Mutations in a minibinder against the bacterial ribonuclease VapC

The target was the bacterial ribonuclease VapC, with the sequence: MTVTRLVDTNILVYRFDPRDPFKQHVAERILEKGLNAGDLVLPHQAIIEFVAAITRPRPDLGGQPLLSYADALQEAENLLDLFSVRYPDESILRTAMRGMAAYRLSWFDAHLWAYAEMSGAGEILSEDFEHGRRYGTVRVVDPFLVAANSVHELPPLYADTTGV

The starting design was a 66-residue minibinder: MPEPTPAEQRRFLFRGILELIEARRPGVTDPEEIAEAALEAFEEFLEAKKRGEYATYAEWLRAQLA

Co-folded model of the target and the binder:
Amino acid sequence: MTVTRLVDTNILVYRFDPRDPFKQHVAERILEKGLNAGDLVLPHQAIIEFVAAITRPRPDLGGQPLLSYADALQEAENLLDLFSVRYPDESILRTAMRGMAAYRLSWFDAHLWAYAEMSGAGEILSEDFEHGRRYGTVRVVDPFLVAANSVHELPPLYADTTGV
Amino acid sequence: MPEPTPAEQRRFLFRGILELIEARRPGVTDPEEIAEAALEAFEEFLEAKKRGEYATYAEWLRAQLA
Repeated sequence: MTVTRLVDTNILVYRFDPRDPFKQHVAERILEKGLNAGDLVLPHQAIIEFVAAITRPRPDLGGQPLLSYADALQEAENLLDLFSVRYPDESILRTAMRGMAAYRLSWFDAHLWAYAEMSGAGEILSEDFEHGRRYGTVRVVDPFLVAANSVHELPPLYADTTGV
Repeated sequence: MPEPTPAEQRRFLFRGILELIEARRPGVTDPEEIAEAALEAFEEFLEAKKRGEYATYAEWLRAQLA
């Protein structure tokens, strides 16, 4: 049986971030495999956050965004069309408030958890949560940590580029 | 007039939310602020739905953008 996995905003952004080729590659693989397997859920709010994050002027890129607004909107529409998207509803809002109270989750973490819980996801894919921690039936998985622990499966040349 | 496909409805909702946020918070670029504004709009819809003013979020959103 496949485990449904909830994807956070940062994974969507990393696909277009040439500043971290390792995370870019991992994020690309997650979405490609997830599209084929049909086991990913994207929170609607994560796609909204993606458009803002990807188009934000970046000081370390000379004020340039990672994508133009037009390209970001096209990608957001592709995500809406290709993946299972969970929309907000009253149960998600109530669940997030309970997560903040019961687990002392931040506002963002509580909403991400609430989307996962209400979608029946077994995993949240995020680097911003504590890896391996459980909230009810939902386990946090840092996919970049998991991929790093599997680095012996990567070609040596690829490992060299991530080392420098 | 043909009914919109589910994909067309999803795109309308997404673009409409972005348009509403820009109208309410012009020039804001912080993704956290934008996500908060999107959820605040949804909460406003839920209150209006409880008052019987609107049945769906898309209906409410159209009224806000008119």

All structures and changes in binding described here were predicted by computation, and none was measured.

The first step introduced Phe42Met into the second helix of the starting design, which served as the initial template, and was computed to be strongly unfavorable. The phenylalanine had rested against target residues Pro88, Asp89 and Leu93, whereas with methionine the binder could not be placed reliably. A flexible chain was probably a poor substitute for a broad, rigid ring on this surface, although both are hydrophobic.

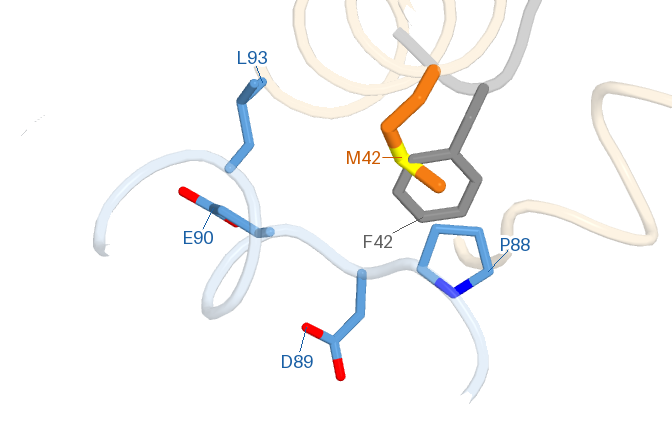
Phe42Met is shown with target residues Pro88, Asp89, Glu90 and Leu93, with the old side chain in gray, the new one in orange and the target residues in blue. In every panel, a dashed line is a polar contact in that particular model; a bond that most other predictions lack is treated as absent in the text.

Glu32Leu, in the same helix, was inferior to the template by the score. Leucine lay against the target's Phe108 just as glutamate had, and binder Ala35 gained a contact with that ring. The contacts did not explain the decline, but a more hydrophobic neighbor for Phe108 was evidently not enough to improve the design.

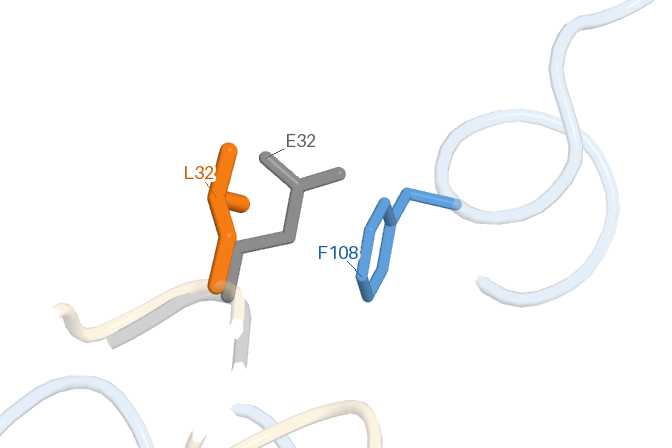
Glu32Leu is shown beside target residue Phe108.

Arg10Lys, in the first helix, was combined with Glu32Asp, and the pair was predicted to be harmful. Arginine had formed a salt bridge with target Asp81 and a hydrogen bond to the backbone of target Leu80; lysine made neither and lay against target Tyr87. The shorter aspartate only grazed target Phe108. Both mutations preserved charge, which suggested that reach or hydrogen-bonding geometry mattered at one or both sites.

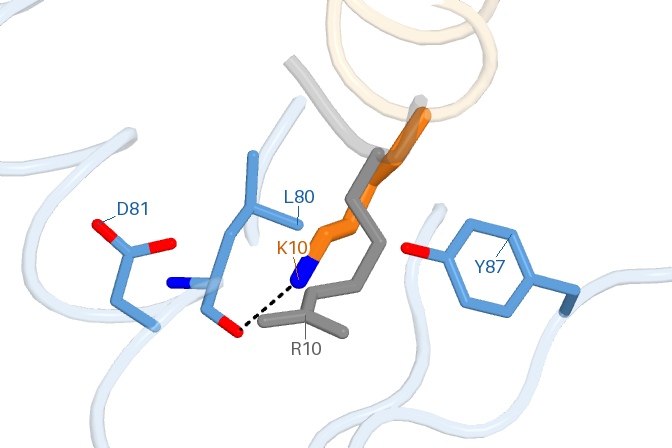
Arg10Lys is shown with target residues Leu80, Asp81 and Tyr87.

The next step paired Ala7Tyr with Arg15Lys in the first helix and was computed to be highly unfavorable. Ala7 had made only marginal contact with target Asp81, while Arg15 had formed a salt bridge with target Glu77. The variant gave no dependable model of the complex, so crowding by the tyrosine and disruption of the salt bridge both remained possible causes.

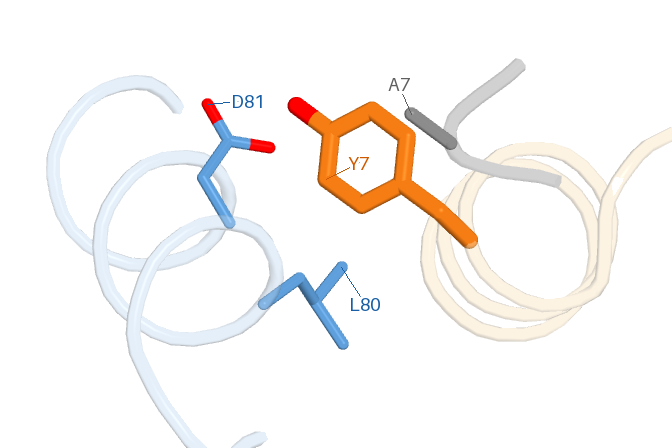
Ala7Tyr is shown near target residues Leu80 and Asp81.

Pro31Tyr, near the beginning of the second helix, was far inferior by the score. Proline had fitted against target Ala52, Ala53 and Arg56. Tyrosine kept the contact with Ala53 and reached target Glu49 but lost Ala52 and Arg56, while binder Ala35 came against target Phe108. The compact proline, which is well suited to the first turn of a helix, may have allowed a fit that the large ring disturbed.

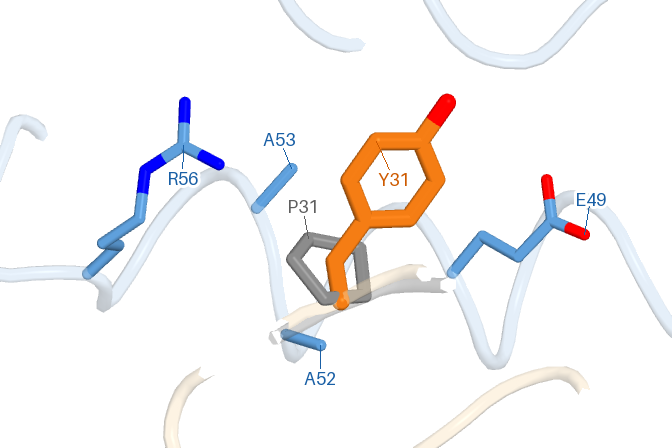
Pro31Tyr is shown with target residues Glu49, Ala52, Ala53 and Arg56.

Together, Leu18Met and Glu32Gly were predicted to be very harmful, and the position of the binder became uncertain. Leu18, in the first helix, had lightly touched a hydrophobic patch formed by target Ile48, Val51, Tyr69 and Leu73. Glycine removed the side chain that had met target Phe108 and may also have loosened the second helix, but the effects of the two mutations could not be separated.

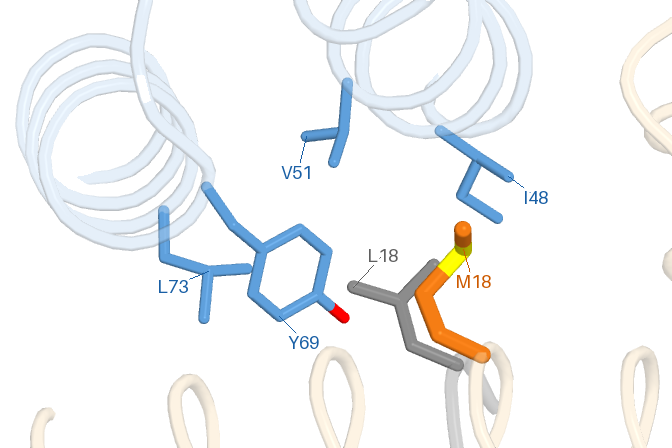
Leu18Met is shown with target residues Ile48, Val51, Tyr69 and Leu73.

Ala35Leu and Glu36Asp, neighbors in the second helix, were computed to be favorable, and this variant became the template. Alanine had contacted target Glu49, whereas the larger leucine reached target Gln45 and Phe108. Position 36 gave up its contact with target Trp107 and only brushed Phe108, and binder Phe42 lost its contact with target Leu93. Better filling of the interface by leucine was a plausible source of the gain, although neither mutation was tested alone.

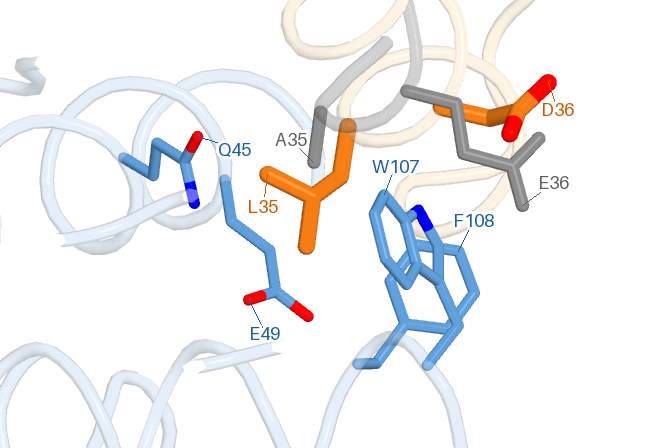
Ala35Leu and Glu36Asp are shown with target residues Gln45, Glu49, Trp107 and Phe108.

On the new template, Leu35Val with Glu43Asp was markedly inferior by the score. Valine still met target Gln45 and Phe108 and added Glu49, while binder Leu13 lost its contact with target His44. Glu43 had skimmed target Leu93 and Trp107, and aspartate skimmed only Leu93. These modest changes did not account for so large a decline; the lower helix propensity of both new residues may have contributed.

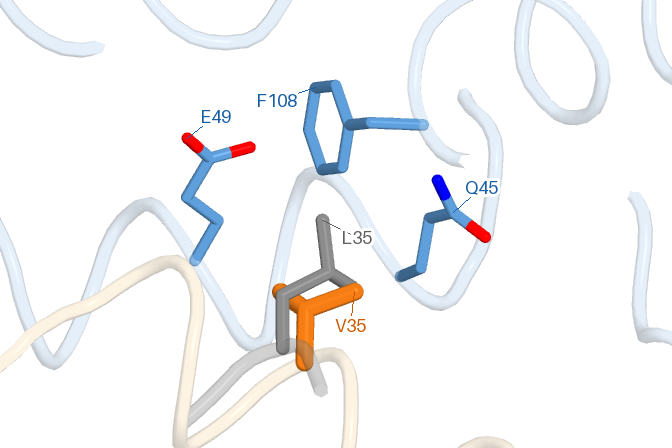
Leu35Val is shown with target residues Gln45, Glu49 and Phe108.

Arg10Lys with Arg15Glu was computed to be strongly unfavorable and yielded no reliable arrangement of the two proteins. In the template, Arg10 had paired with target Asp81 and leaned on target Tyr87, and Arg15 had paired with target Glu77. A glutamate at position 15 would face a residue of like charge, so repulsion was a likely contributor alongside any cost of the lysine.

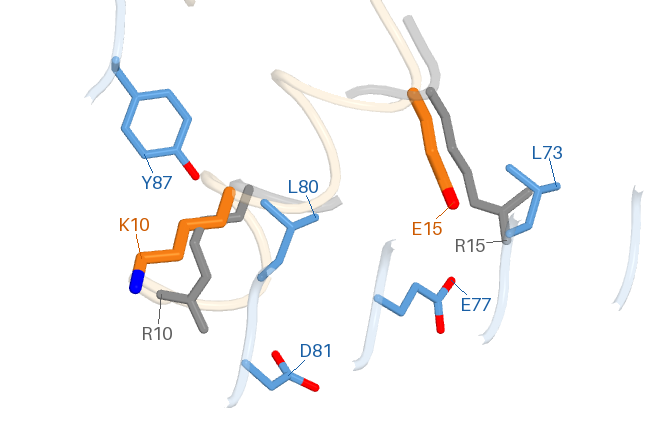
Arg10Lys and Arg15Glu are shown with target residues Leu73, Glu77, Leu80, Asp81 and Tyr87.

Phe14Leu and Ile17Ala, both in the first helix, were together predicted to be harmless but of no clear benefit, and the template was kept. Phenylalanine had contacted target Ile47, Ile48, Val51, Ala76 and Leu80; leucine retained Ile47, Ala76 and Leu80, while binder Leu18 settled against Val51. Alanine scarcely reached target Ile48, on which isoleucine had rested. Elsewhere, binder Arg10 shifted from target Tyr87 to Leu80, and binder Leu13 left target His44. Either both mutations were neutral or their effects canceled.

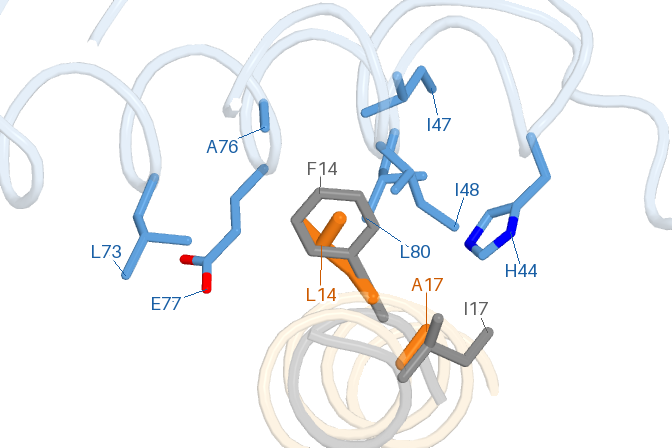
Phe14Leu and Ile17Ala are shown with target residues including Ile47, Ile48, Ala76 and Leu80.

The combination of Arg15Thr and Leu46Gln was far inferior by the score, and its interface could not be modeled with confidence. Threonine, short and uncharged, could not have reproduced the salt bridge to target Glu77. Glutamine replaced a second-helix leucine that had lain along target Glu90, making that site more polar. Either change could have been responsible.

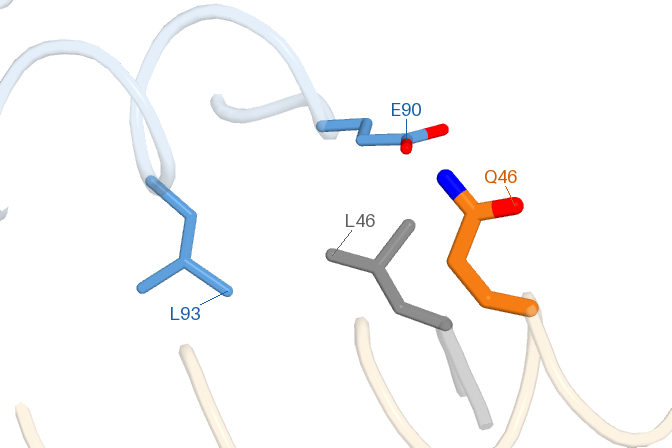
Leu46Gln is shown beside target residues Glu90 and Leu93.

Phe14Leu alone was predicted to be helpful and was carried into the template. Leucine again contacted target Ile47, Ala76 and Leu80 while giving up Ile48 and Val51. Binder Leu18 took up the contact with Val51 and binder Phe42 regained target Leu93, although binder Leu13 lost target His44. The smaller side chain may have let the helices seat more comfortably. Comparison with the earlier double mutation implied that Ile17Ala had offset this gain, probably by reducing the packing against target Ile48.

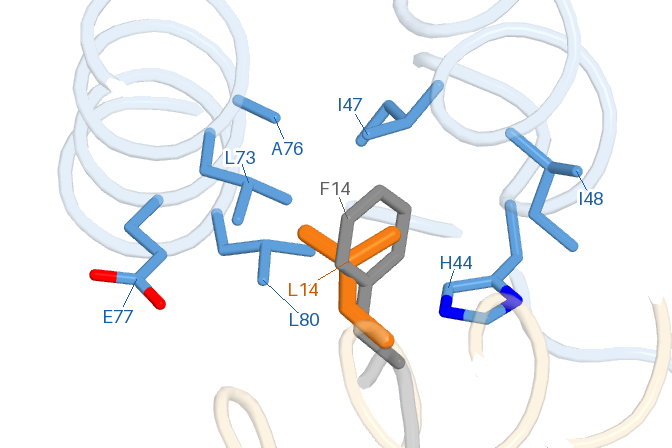
Phe14Leu is shown with target residues including His44, Ile47, Ile48, Ala76 and Leu80.

Glu32Asp with Phe42Gly was computed to be highly unfavorable. Glycine made no lasting contact where the ring had covered target Pro88, Asp89 and Leu93. Aspartate stayed against target Phe108 but placed its negative charge near target Glu49. Binder Leu39 and Leu46 picked up target Phe108 and Asp89, respectively, and binder Leu14 lost target Ile47. Given the result for Phe42Met, removal of the ring was a likely cause, possibly compounded by charge repulsion.

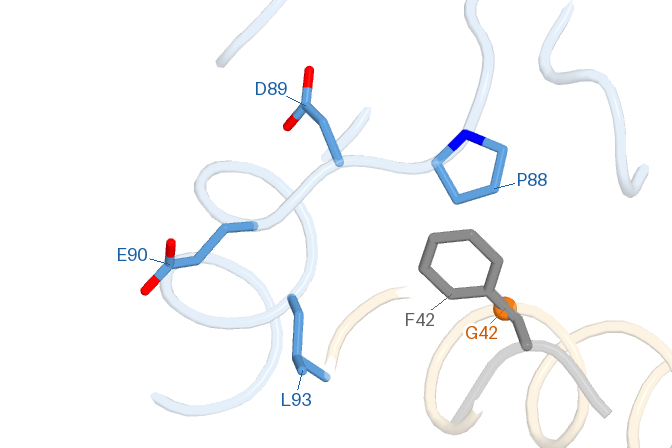
Phe42Gly is shown with target residues Pro88, Asp89, Glu90 and Leu93.

A step combining Arg10Lys and Arg15Met was inferior by the score. Lysine lost the salt bridge to target Asp81 and made only glancing contact with target Leu80 and Tyr87. Methionine lay against target Leu73 and Glu77 but had no charge with which to pair with the glutamate. The new nonpolar contact apparently did not compensate for the lost ion pairs.

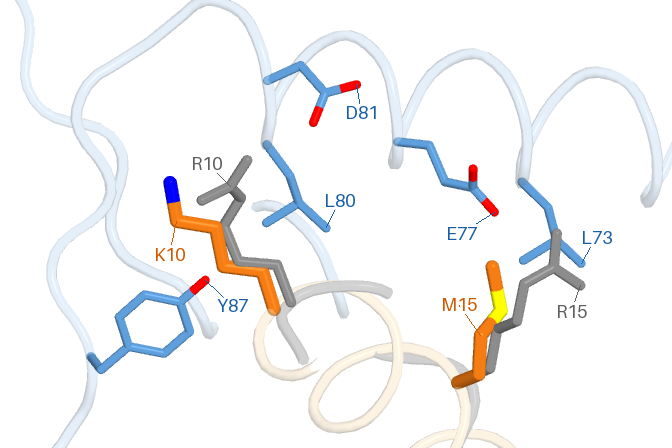
Arg10Lys and Arg15Met are shown with target residues Leu73, Glu77, Leu80, Asp81 and Tyr87.

The reversion Leu14Phe, accompanied by Asp36Gln, was predicted to be harmful. The restored ring again reached target Ile48 and Val51, and binder Leu18 lost its contact with Val51. Glutamine rested on target Phe108, which aspartate had only brushed, while binder Ala38 and Leu39 gained target Ile48 and Phe108, respectively. Added contacts thus did not ensure a better design. The result agreed with the earlier preference for leucine at position 14, though the glutamine's share was unknown.

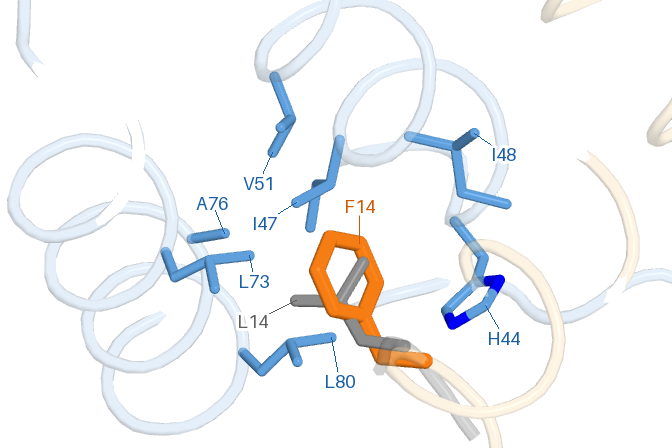
Leu14Phe is shown with target residues including Ile47, Ile48, Val51, Ala76 and Leu80.

Ala38Ser and Leu39Asp, in the middle of the second helix, were superior by the score, and both entered the template. Alanine had hardly touched target Ile48, whereas serine formed a hydrogen bond with target Gln45. Leucine had lain against target Trp107 and His111; aspartate formed hydrogen bonds with both and remained packed against the tryptophan. These aromatic residues carry ring nitrogens that can donate hydrogen bonds, which probably explained why a carboxylate could replace a hydrophobic side chain. Binder Leu13, Leu18 and Thr29 also gained target His44, Ile48 and Arg56, respectively, while binder Leu14 lost target Ile47 and binder Pro31 left target Ala52 and Ala53. The benefit could not be assigned to either mutation alone.

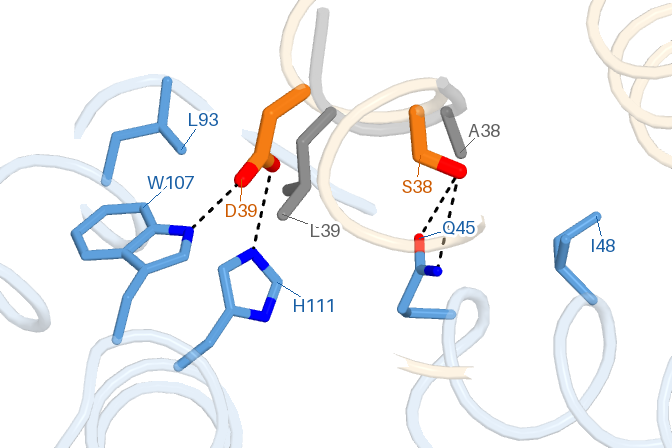
Leu39Asp and Ala38Ser are shown with target residues Gln45, Ile48, Leu93, Trp107 and His111.

Arg10Trp with Leu13Tyr was computed to be strongly unfavorable and left the binder without a well-defined placement. Arg10 had lain against target Leu80 and paired with target Asp81, and Leu13 had contacted target His44 and Tyr87. The mutations removed a complementary charge and put bulky rings on successive turns of the first helix, where there may have been too little room.

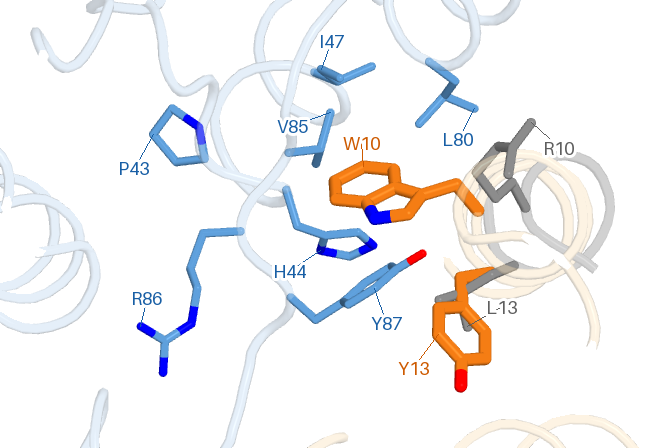
Arg10Trp and Leu13Tyr are shown with target residues including His44, Ile47, Leu80 and Tyr87.

The best design carried Phe14Leu, Ala35Leu, Glu36Asp, Ala38Ser and Leu39Asp. It was far superior to the starting design by the score, and its interface was predicted with confidence. Its sequence was: MPEPTPAEQRRFLLRGILELIEARRPGVTDPEEILDASDEAFEEFLEAKKRGEYATYAEWLRAQLA

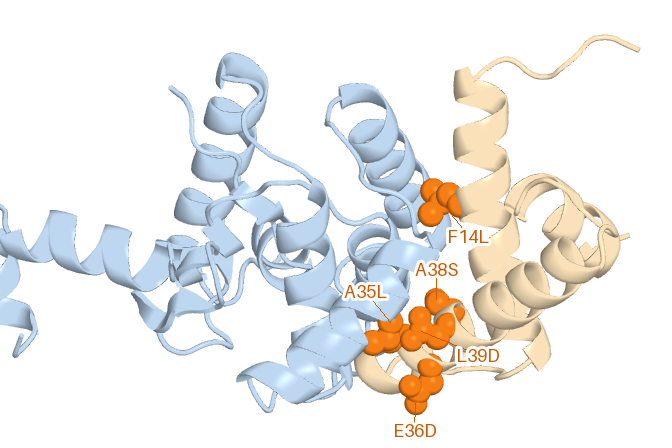
The final complex is shown with the target in pale blue, the binder in pale orange and the side chains that differ from the starting design as orange spheres.

Along the binder's first helix, the predictions favored medium-sized hydrophobic side chains bordered by arginines. Arg10 and Arg15 paired with target Asp81 and Glu77, and every variant replacing either was inferior, although each carried a second mutation. Leu13 met target His44 and Tyr87, while Leu14, Ile17 and Leu18 covered the patch formed by target Ile48, Val51, Ala76 and Leu80. Leucine was preferred to phenylalanine at position 14, and isoleucine to alanine at position 17.

Along the second helix, the predictions favored a mixture of packing and hydrogen bonding. Proline was preferred to tyrosine at position 31, and glutamate to leucine at position 32. Leu35 lay among target Gln45, Trp107, Phe108 and His111, and the short polar Ser38 and Asp39 formed hydrogen bonds in the same region, though the evidence for these three came from paired mutations. Position 42 favored its aromatic ring against target Pro88, Asp89 and Leu93, with binder Leu46 nearby on target Glu90. The predictions argued against removing that ring or enlarging Pro31 to tyrosine and, less directly, against losing the salt bridges, adding large aromatic residues at binder positions 7, 10 and 13, or placing glycine in the second helix.